Biochemist: The target is a carboxymuconolactone decarboxylase-like domain-containing protein from Bradyrhizobium.

Target sequence: MRVEPLIPPYSAHVQAELDLLPKSWLPPFQHYGLLGRDPRLLRAYRLGSVAYLDPGHITLRQREVFLLRVTGRCQNGFEWTLRVHYFADDAGVTEAQLHASVHGSADDACWESGDRILIRLADELHDTATIGDALWDDMRPVFTDEAVLQLILLAGHYRTNAYISKGLRVPVESRVKRPFPVPL

Starting nanobody: DVQLVESGGGLVQAGGSLRLSCAASGFNFGFSSLYWGRQAPGKGREWVSGIRPLLGTTAYASSVKGRFTISRDNAKNTLYLQMNNLKPEDTALYYCVKQGPETNRLGYLDLDYDYWGQGTQVTVSS

Predicted complex (target, then binder):
């Protein structure tokens, strides 16, 4: 790691922010130890993680297919493996779809009819930081305005996650069982 | 495998209270949206209440709002429904439901994709 993470015991301010994490996220993932060096940065990041992930405007499958592609396009093994560990089975994501999220494209046969628009969105945001007119026209009948906002905020938040984990060389969490996929 | 086992149903007089429990296993309980549904005799299944995992946002059907309280205990993998001021129209088979991959909104049930328990009977007498 390029930045030394905090380790327990934490200061009172850092511990107060960590205590606000969902219990299912404990012990805290390693990037929270980096962000804890400034509790205000930790707070801002934690709120984004909690607020944008709740599937209020998109389904669990829509969220996880999208985030697998967002993290896959960034080559972000740290977060991709956490998504798989906690959510892939519940979201109904197959082995072929896991592999395609990193190494494939929207056109791969393994994708279900609703998946392809999410892969396209992740790719356009990754490549261009915008949404082309053709994709926008395809999105209008599928997503509410609130769903579009949630997807954009998720893409940005998990791009920031990739900058932290890859830029500072945060190792994959020891709790995950599935490795980040290599090329066939 | 997803398992949902409801308990705490019974016979109660109008104005009374019951607390339903749902013991859950086979999935990441702390990361799942959970619901209570019900089916009155001769009627379709009805969404009653839901709770989201991360923010813990709750929602209620208008017919039960202010009388029922949904809660969860992630340490025990248990979902609860506290039912107060019960009415005869609350008589139903009550189901614990885990959100499936295709369900995204509180107040929506997907019989084909959501995971359902066996149910517990609540009977409210006049």
């Amino acid at each position: 790691m390029r930045v030394e993470p905090l380790i327990p015991p934490y200061s009172a301010h850092v511990q107060a922010e960590l205590d606000l994490l969902p219990k299912s996220w404990l012990p805290p993932f390693q990037h929270y130890g980096l962000l804890g060096r400034d509790p205000r940065l930790l707070r801002a990041y934690r709120l984004g993680s909690v607020a944008y992930l709740d599937p209020g405007h998109i389904t669990l499958r829509q969220r996880e297919v999208f985030l697998l592609r967002v993290t896959g396009r960034c080559q972000n093994g740290f977060e991709w493996t956490l998504r798989v560990h906690y959510f892939a089975d519940d979201a109904g994501v197959t082995e072929a779809q896991l592999h395609a999220s990193v190494h494939g494209s929207a056109d791969d046969a393994c994708w279900e009819s609703g998946d392809r628009i999410l892969i396209r969105l992740a790719d356009e945001l990754h490549d261009t930081a915008t949404i082309g007119d053709a994709l926008w026209d395809d999105m209008r009948p599928v997503f509410t305005d609130e769903a579009v906002l949630q997807l954009i905020l998720l893409a940005g938040h998990y791009r920031t996650n990739a900058y932290i984990s890859k830029g500072l060389r945060v190792p994959v969490e020891s709790r995950v069982k599935r490795p980040f996929p290599v090329p066939l | 495998d997803v398992q949902l086992v409801e308990s705490g149903g019974g016979l109660v007089q109008a104005g009374g209270s019951l607390r339903l429990s749902c013991a859950a296993s086979g999935f990441n309980f702390g990361f799942s949206s959970l619901y209570w549904g019900r089916q009155a005799p001769g009627k379709g299944r009805e969404w009653v209440s839901g709770i989201r995992p991360l923010l813990g946002t709750t929602a209620y059907a208008s017919s039960v709002k202010g009388r029922f309280t949904i809660s969860r205990d992630n340490a025990k993998n248990t979902l609860y429904l506290q039912m107060n001021n019960l009415k005869p129209e609350d008589t139903a088979l009550y189901y614990c439901v885990k959100q499936g991959p295709e369900t995204n909104r509180l107040g929506y049930l997907d019989l084909d994709y959501d995971y359902w328990g066996q149910g517990t009977q609540v009977t409210v007498s006049s």

Structural biologist: Every structure and every verdict on binding here comes from computation, not experiment.

Biochemist: Numbering each chain sequentially, the first step makes S32T in the nanobody's CDR1 and T103K in CDR3. What happens?

Structural biologist: The variant is a poorer predicted binder and has no reliable pose. Ser32 only grazes the target's Asp90, and Thr103 its Thr59 and Leu60, so the old contacts don't explain the loss. The starting design remains the parent.

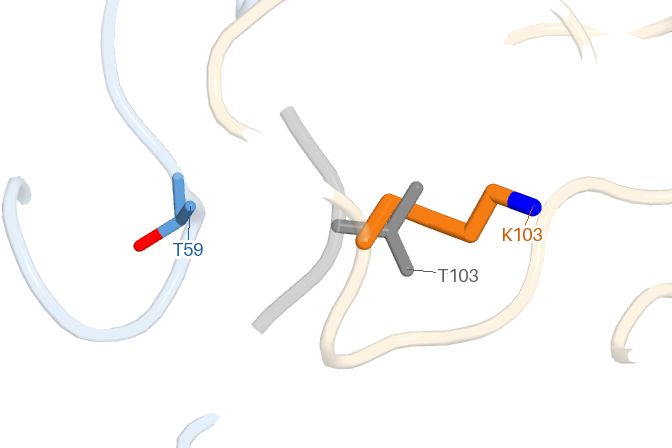
T103K near the target's Thr59, with the old side chain gray, the new one orange and target residues blue. The close-ups each come from a single predicted structure, whose polar contacts are dashed; a bond that most other predictions lack is treated as absent in the text.

Biochemist: What about R52L in CDR2, together with E102Y in CDR3?

Structural biologist: That is a predicted gain, and the new parent. Leu52 gives up arginine's salt bridge to the target's Asp54 but rests against Asp54 and Pro55. Glu102 sits near the target's similarly charged Glu112, whereas Tyr102 hydrogen-bonds to it and lies against both it and Arg61. Replacing repulsion with a hydrogen bond plausibly helps, though the two replacements aren't separated.

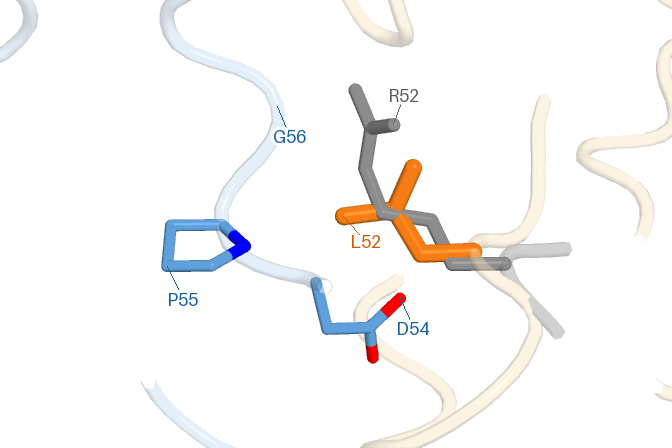
R52L with the target's Asp54, Pro55 and Gly56.

Biochemist: Next come N28F in CDR1 and L54N in CDR2.

Structural biologist: The modelled interaction gets much weaker, with no dependable pose. In the parent, Asn28 hydrogen-bonds to the backbone of the target's Tyr86, which a phenylalanine side chain cannot do. Leu54 nestles against the target's Pro22, Val50, Leu53 and Asp54, a mostly nonpolar patch that may suit asparagine poorly.

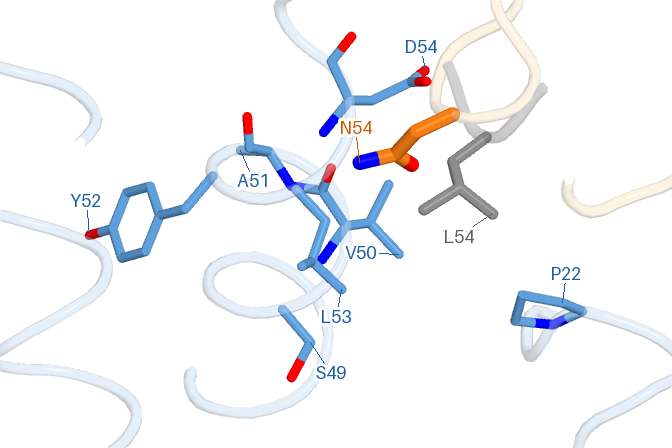
L54N overlaid on the parent's pose, among target residues including Pro22, Val50, Leu53 and Asp54.

Biochemist: And L52R, restoring the arginine, with N104Y in CDR3?

Structural biologist: The pair is predicted to stabilize the complex, and both are carried forward. Arg52 regains its salt bridge to the target's Asp54, although the binder's Leu54 and Leu55 lose backbone hydrogen bonds to that residue. Where Asn104 touches only Ile58, the broad ring of Tyr104 covers the target loop from Gly56 to Thr59. Either replacement could account for the gain.

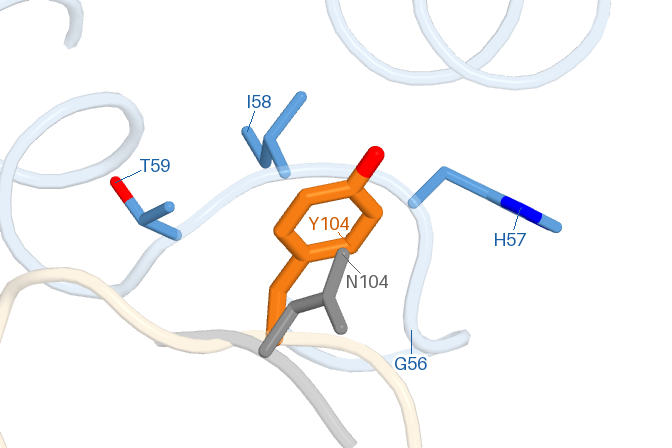
N104Y against the target's Gly56, His57, Ile58 and Thr59.

Biochemist: How does P53G in CDR2 fare with Y104N?

Structural biologist: It gives a predicted loss. Pro53 leans on the target's Asp54, while Gly53 merely brushes Ser24 and may loosen CDR2. Asn104 keeps Ile58 and Thr59 but no longer reaches Gly56 or His57. New hydrogen bonds from CDR1 to the target's Ser24, His85 and Asp90 apparently don't compensate.

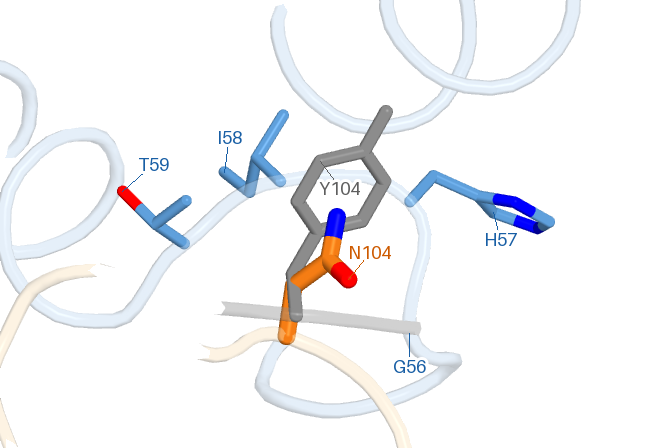
Y104N beside the target loop from Gly56 to Thr59.

Biochemist: Now G30A in CDR1 with T103E.

Structural biologist: This is a better predicted binder and becomes the parent, though the replaced residues' contacts don't show why. Position 30 has no consistent target contact before or after, and Glu103, like threonine, only skims the target's Thr59. The effect may be indirect: the binder's Phe31 shifts from Ser24 to Pro22, Leu54 leaves Pro22, and Tyr102 settles against Glu112.

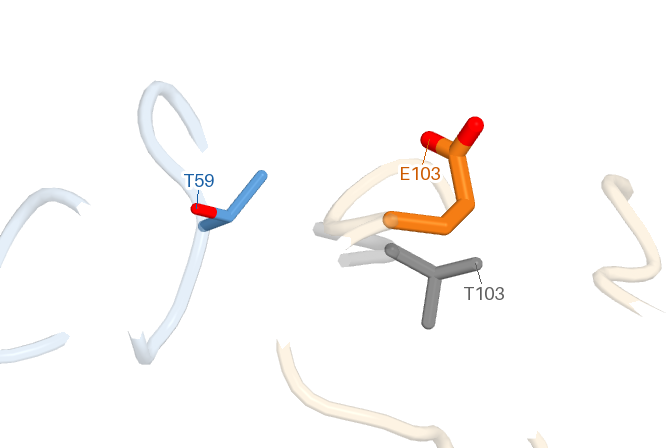
T103E near the target's Thr59.

Biochemist: What follows from F27S in CDR1 and R52K?

Structural biologist: The modelled interaction gets weaker. Lys52 preserves the salt bridge to the target's Asp54 but lacks arginine's contact with Gly56, and Tyr102 loses its packing against Glu112. Ser27 drops phenylalanine's faint contact with Asp90. Phe27 might also support the shape of CDR1, so lysine alone can't be blamed.

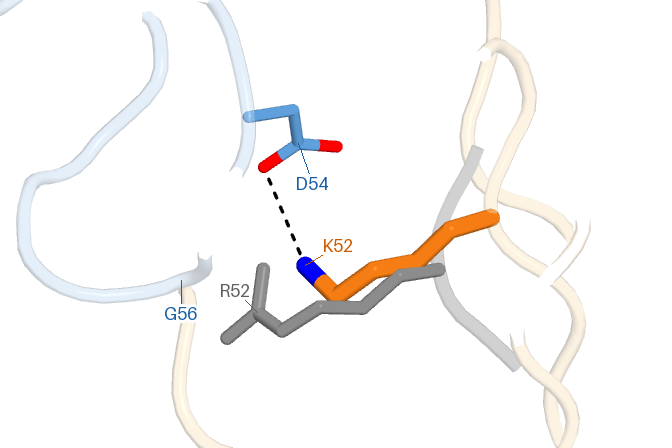
R52K with the target's Asp54 and Gly56.

Biochemist: Suppose Y102E and Y104N go in together.

Structural biologist: The predicted loss is large, and no convincing pose emerges. Glutamate presumably brings negative charge back beside the target's Glu112, and asparagine offers less surface to the Gly56 to Thr59 loop. The starting design has both residues and still finds a pose, so context matters. The neighboring Glu103, now adding a second negative charge, may contribute.

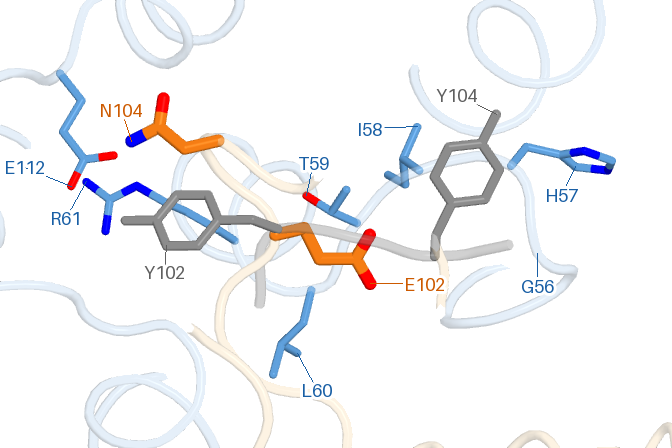
Y102E and Y104N overlaid on the parent's pose, with the target's Gly56 to Arg61 and Glu112.

Biochemist: And R52P with Y102V?

Structural biologist: These are predicted to destabilize the complex severely, leaving its arrangement uncertain. Proline cannot form the salt bridge to the target's Asp54 and may distort CDR2. Valine has neither tyrosine's hydroxyl for Glu112 nor its flat ring for Arg61.

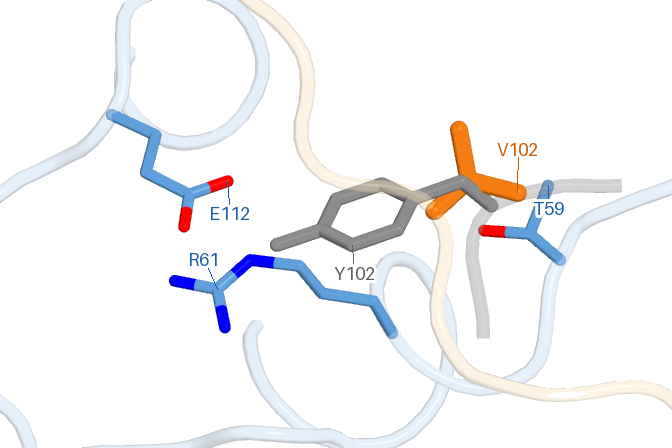
Y102V overlaid on the parent's pose, near the target's Thr59, Arg61 and Glu112.

Biochemist: The next step pairs R52V with E103I.

Structural biologist: It yields a far poorer predicted binder. Val52 touches the target's Asp54 and Pro55 without a salt bridge, and Ile103 makes no lasting contact. Tyr102, though unchanged, loses both its hydrogen bond and its packing with Glu112. Leucine at 52 makes the same contacts as valine in an earlier predicted gain, so the disturbance in CDR3 may be part of the cost.

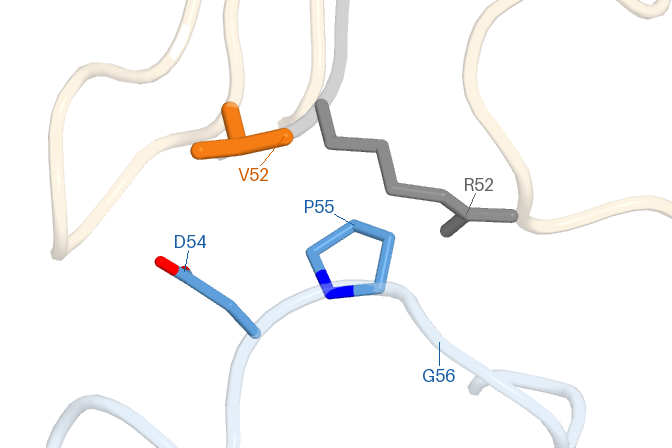
R52V with the target's Asp54, Pro55 and Gly56.

Biochemist: What do Y102F and Y104L do?

Structural biologist: The modelled interaction weakens sharply, and the binder has no trustworthy placement. Phenylalanine keeps the ring at 102 but lacks the hydroxyl to bond with the target's Glu112. Leucine is nonpolar, yet may cover the Gly56 to Thr59 loop less well than a flat ring. Their shares can't be told apart.

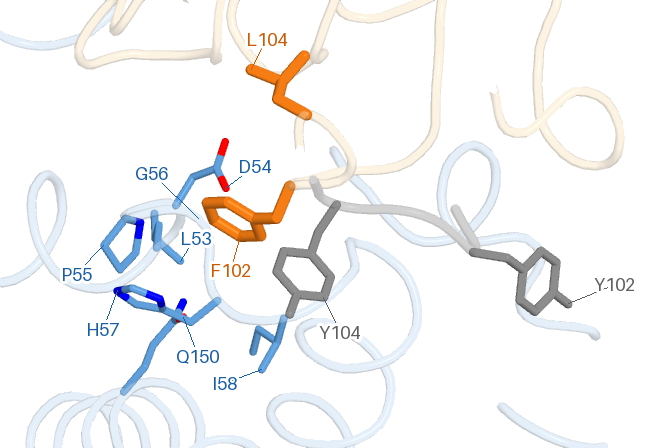
Y102F and Y104L overlaid on the parent's pose, with target residues including Leu53 to Ile58 and Gln150.

Biochemist: How about R52M with Y104F?

Structural biologist: The result is a large predicted loss. Phe104 touches the same four target residues as tyrosine. Met52, however, trades the Asp54 salt bridge and the Gly56 contact for Pro55, while the binder's Pro53 leaves Asp54 and Tyr102 stops packing against Glu112. That points toward position 52, without ruling out a role for the hydroxyl at 104.

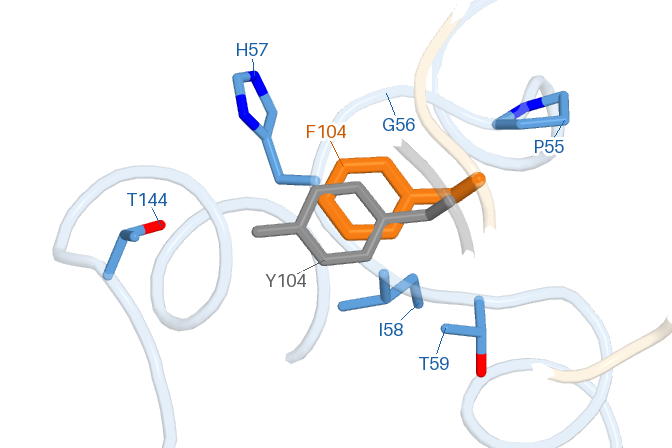
Y104F with the target's Pro55 to Thr59 and Thr144.

Biochemist: Then S32D and E103H?

Structural biologist: They make a much poorer predicted binder, with no well-defined pose. Ser32 lies at the edge of the target's Asp90, so aspartate could repel it and disturb its salt bridge with the binder's Lys98. Glu103 hardly meets Thr59, which says little about histidine's effect.

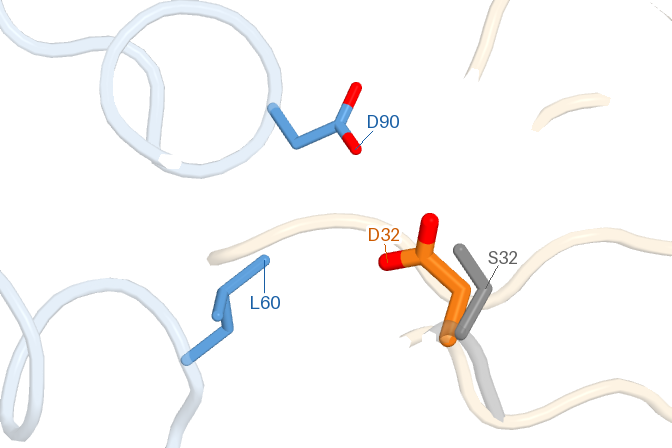
S32D overlaid on the parent's pose, near the target's Leu60 and Asp90.

Biochemist: What comes of Y102W with Y104T?

Structural biologist: The complex is predicted to be strongly destabilized, and the pose is unresolved. Tryptophan is aromatic and can donate a hydrogen bond, but its bulk and geometry may not fit between the target's Arg61 and Glu112. Threonine is probably too small to span the loop that Tyr104 covers.

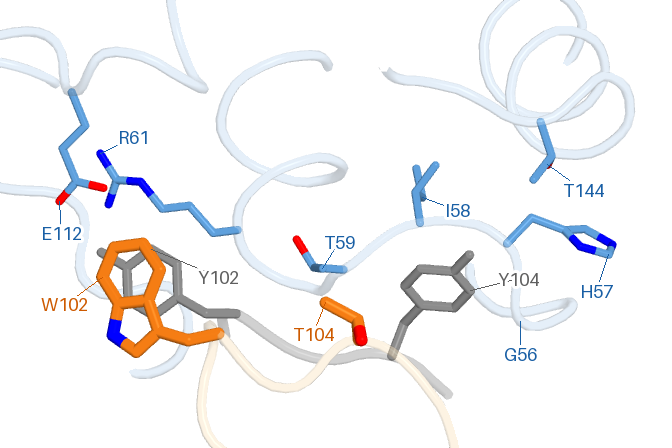
Y102W and Y104T overlaid on the parent's pose, with target residues including Gly56 to Thr59, Arg61 and Glu112.

Biochemist: And L54I with Y102V?

Structural biologist: The modelled interaction gets far weaker, without a credible pose. Isoleucine stays nonpolar, though its branching could alter the fit against the target's Leu53. Valine again removes the ring beside Arg61 and the hydroxyl that bonds to Glu112. Both variants carrying Y102V lose their pose, which makes it the likelier cause, although it never appears alone.

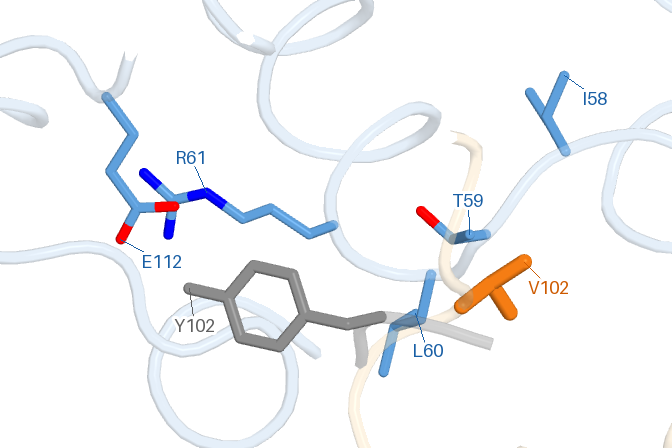
Y102V overlaid on the parent's pose, with the target's Ile58 to Arg61 and Glu112.

Biochemist: What about N28H with Q99R in CDR3?

Structural biologist: That brings a predicted gain, and both replacements are kept. In this parent, Asn28 only grazes the target's Ser24, Tyr86 and Asp90. His28 hydrogen-bonds to the backbone of His85 and rests on Tyr86, which the binder's Phe31 now also touches. A polar ring seems suited to doing both jobs. Position 99 has no stable target contact either way, but an indirect contribution from arginine remains possible.

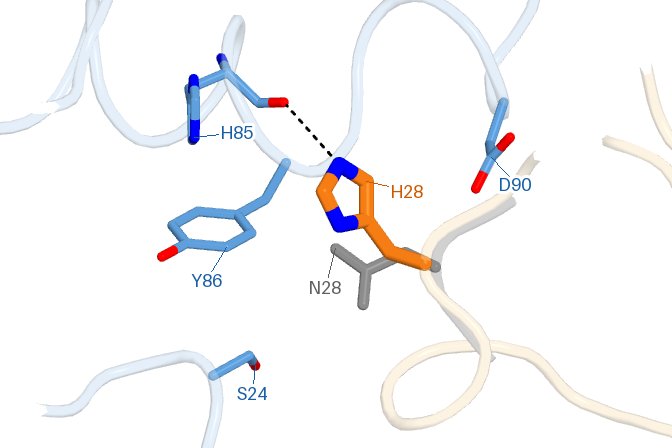
N28H with the target's Ser24, His85, Tyr86 and Asp90.

Biochemist: Which design is best overall?

Structural biologist: That last one, a far better predicted binder than the start, with a confidently modelled interface. It carries N28H, G30A, Q99R, E102Y, T103E and N104Y.

Final nanobody: DVQLVESGGGLVQAGGSLRLSCAASGFHFAFSSLYWGRQAPGKGREWVSGIRPLLGTTAYASSVKGRFTISRDNAKNTLYLQMNNLKPEDTALYYCVKRGPYEYRLGYLDLDYDYWGQGTQVTVSS

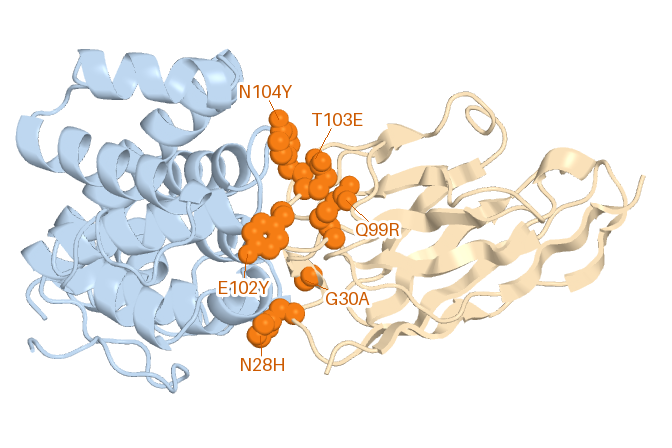
The final complex, with the target pale blue, the binder pale orange and side chains that differ from the start as orange spheres.

Biochemist: So what does this target want from a binder?

Structural biologist: In CDR3, the predictions favor tyrosine at 102, with its ring on the target's Arg61 and a hydrogen bond to Glu112, and tyrosine at 104, across the Gly56 to Thr59 loop. Beside them, the binder's Lys98 pairs with Asp90, and Pro101 makes backbone hydrogen bonds to Thr59 and Arg61 while touching Ala91, though neither position is varied.

In CDR2, they favor arginine at 52 and proline at 53 against the target's Asp54, with leucines at 54 and 55 on its nonpolar Leu53 and Val50. In CDR1, they favor a hydrogen-bonding ring at 28 by the target's His85 and Tyr86, and retain Phe31 among Pro22, Ser24, Trp25, Tyr86 and Phe87.

They disfavor acidic side chains facing the target's Glu112 or Asp90, smaller side chains at 104, and giving up Tyr102, even for another aromatic. Nonpolar residues at 52 mostly accompany predicted losses, with leucine the exception. Because every step changes two residues, these preferences are inferences from pairs.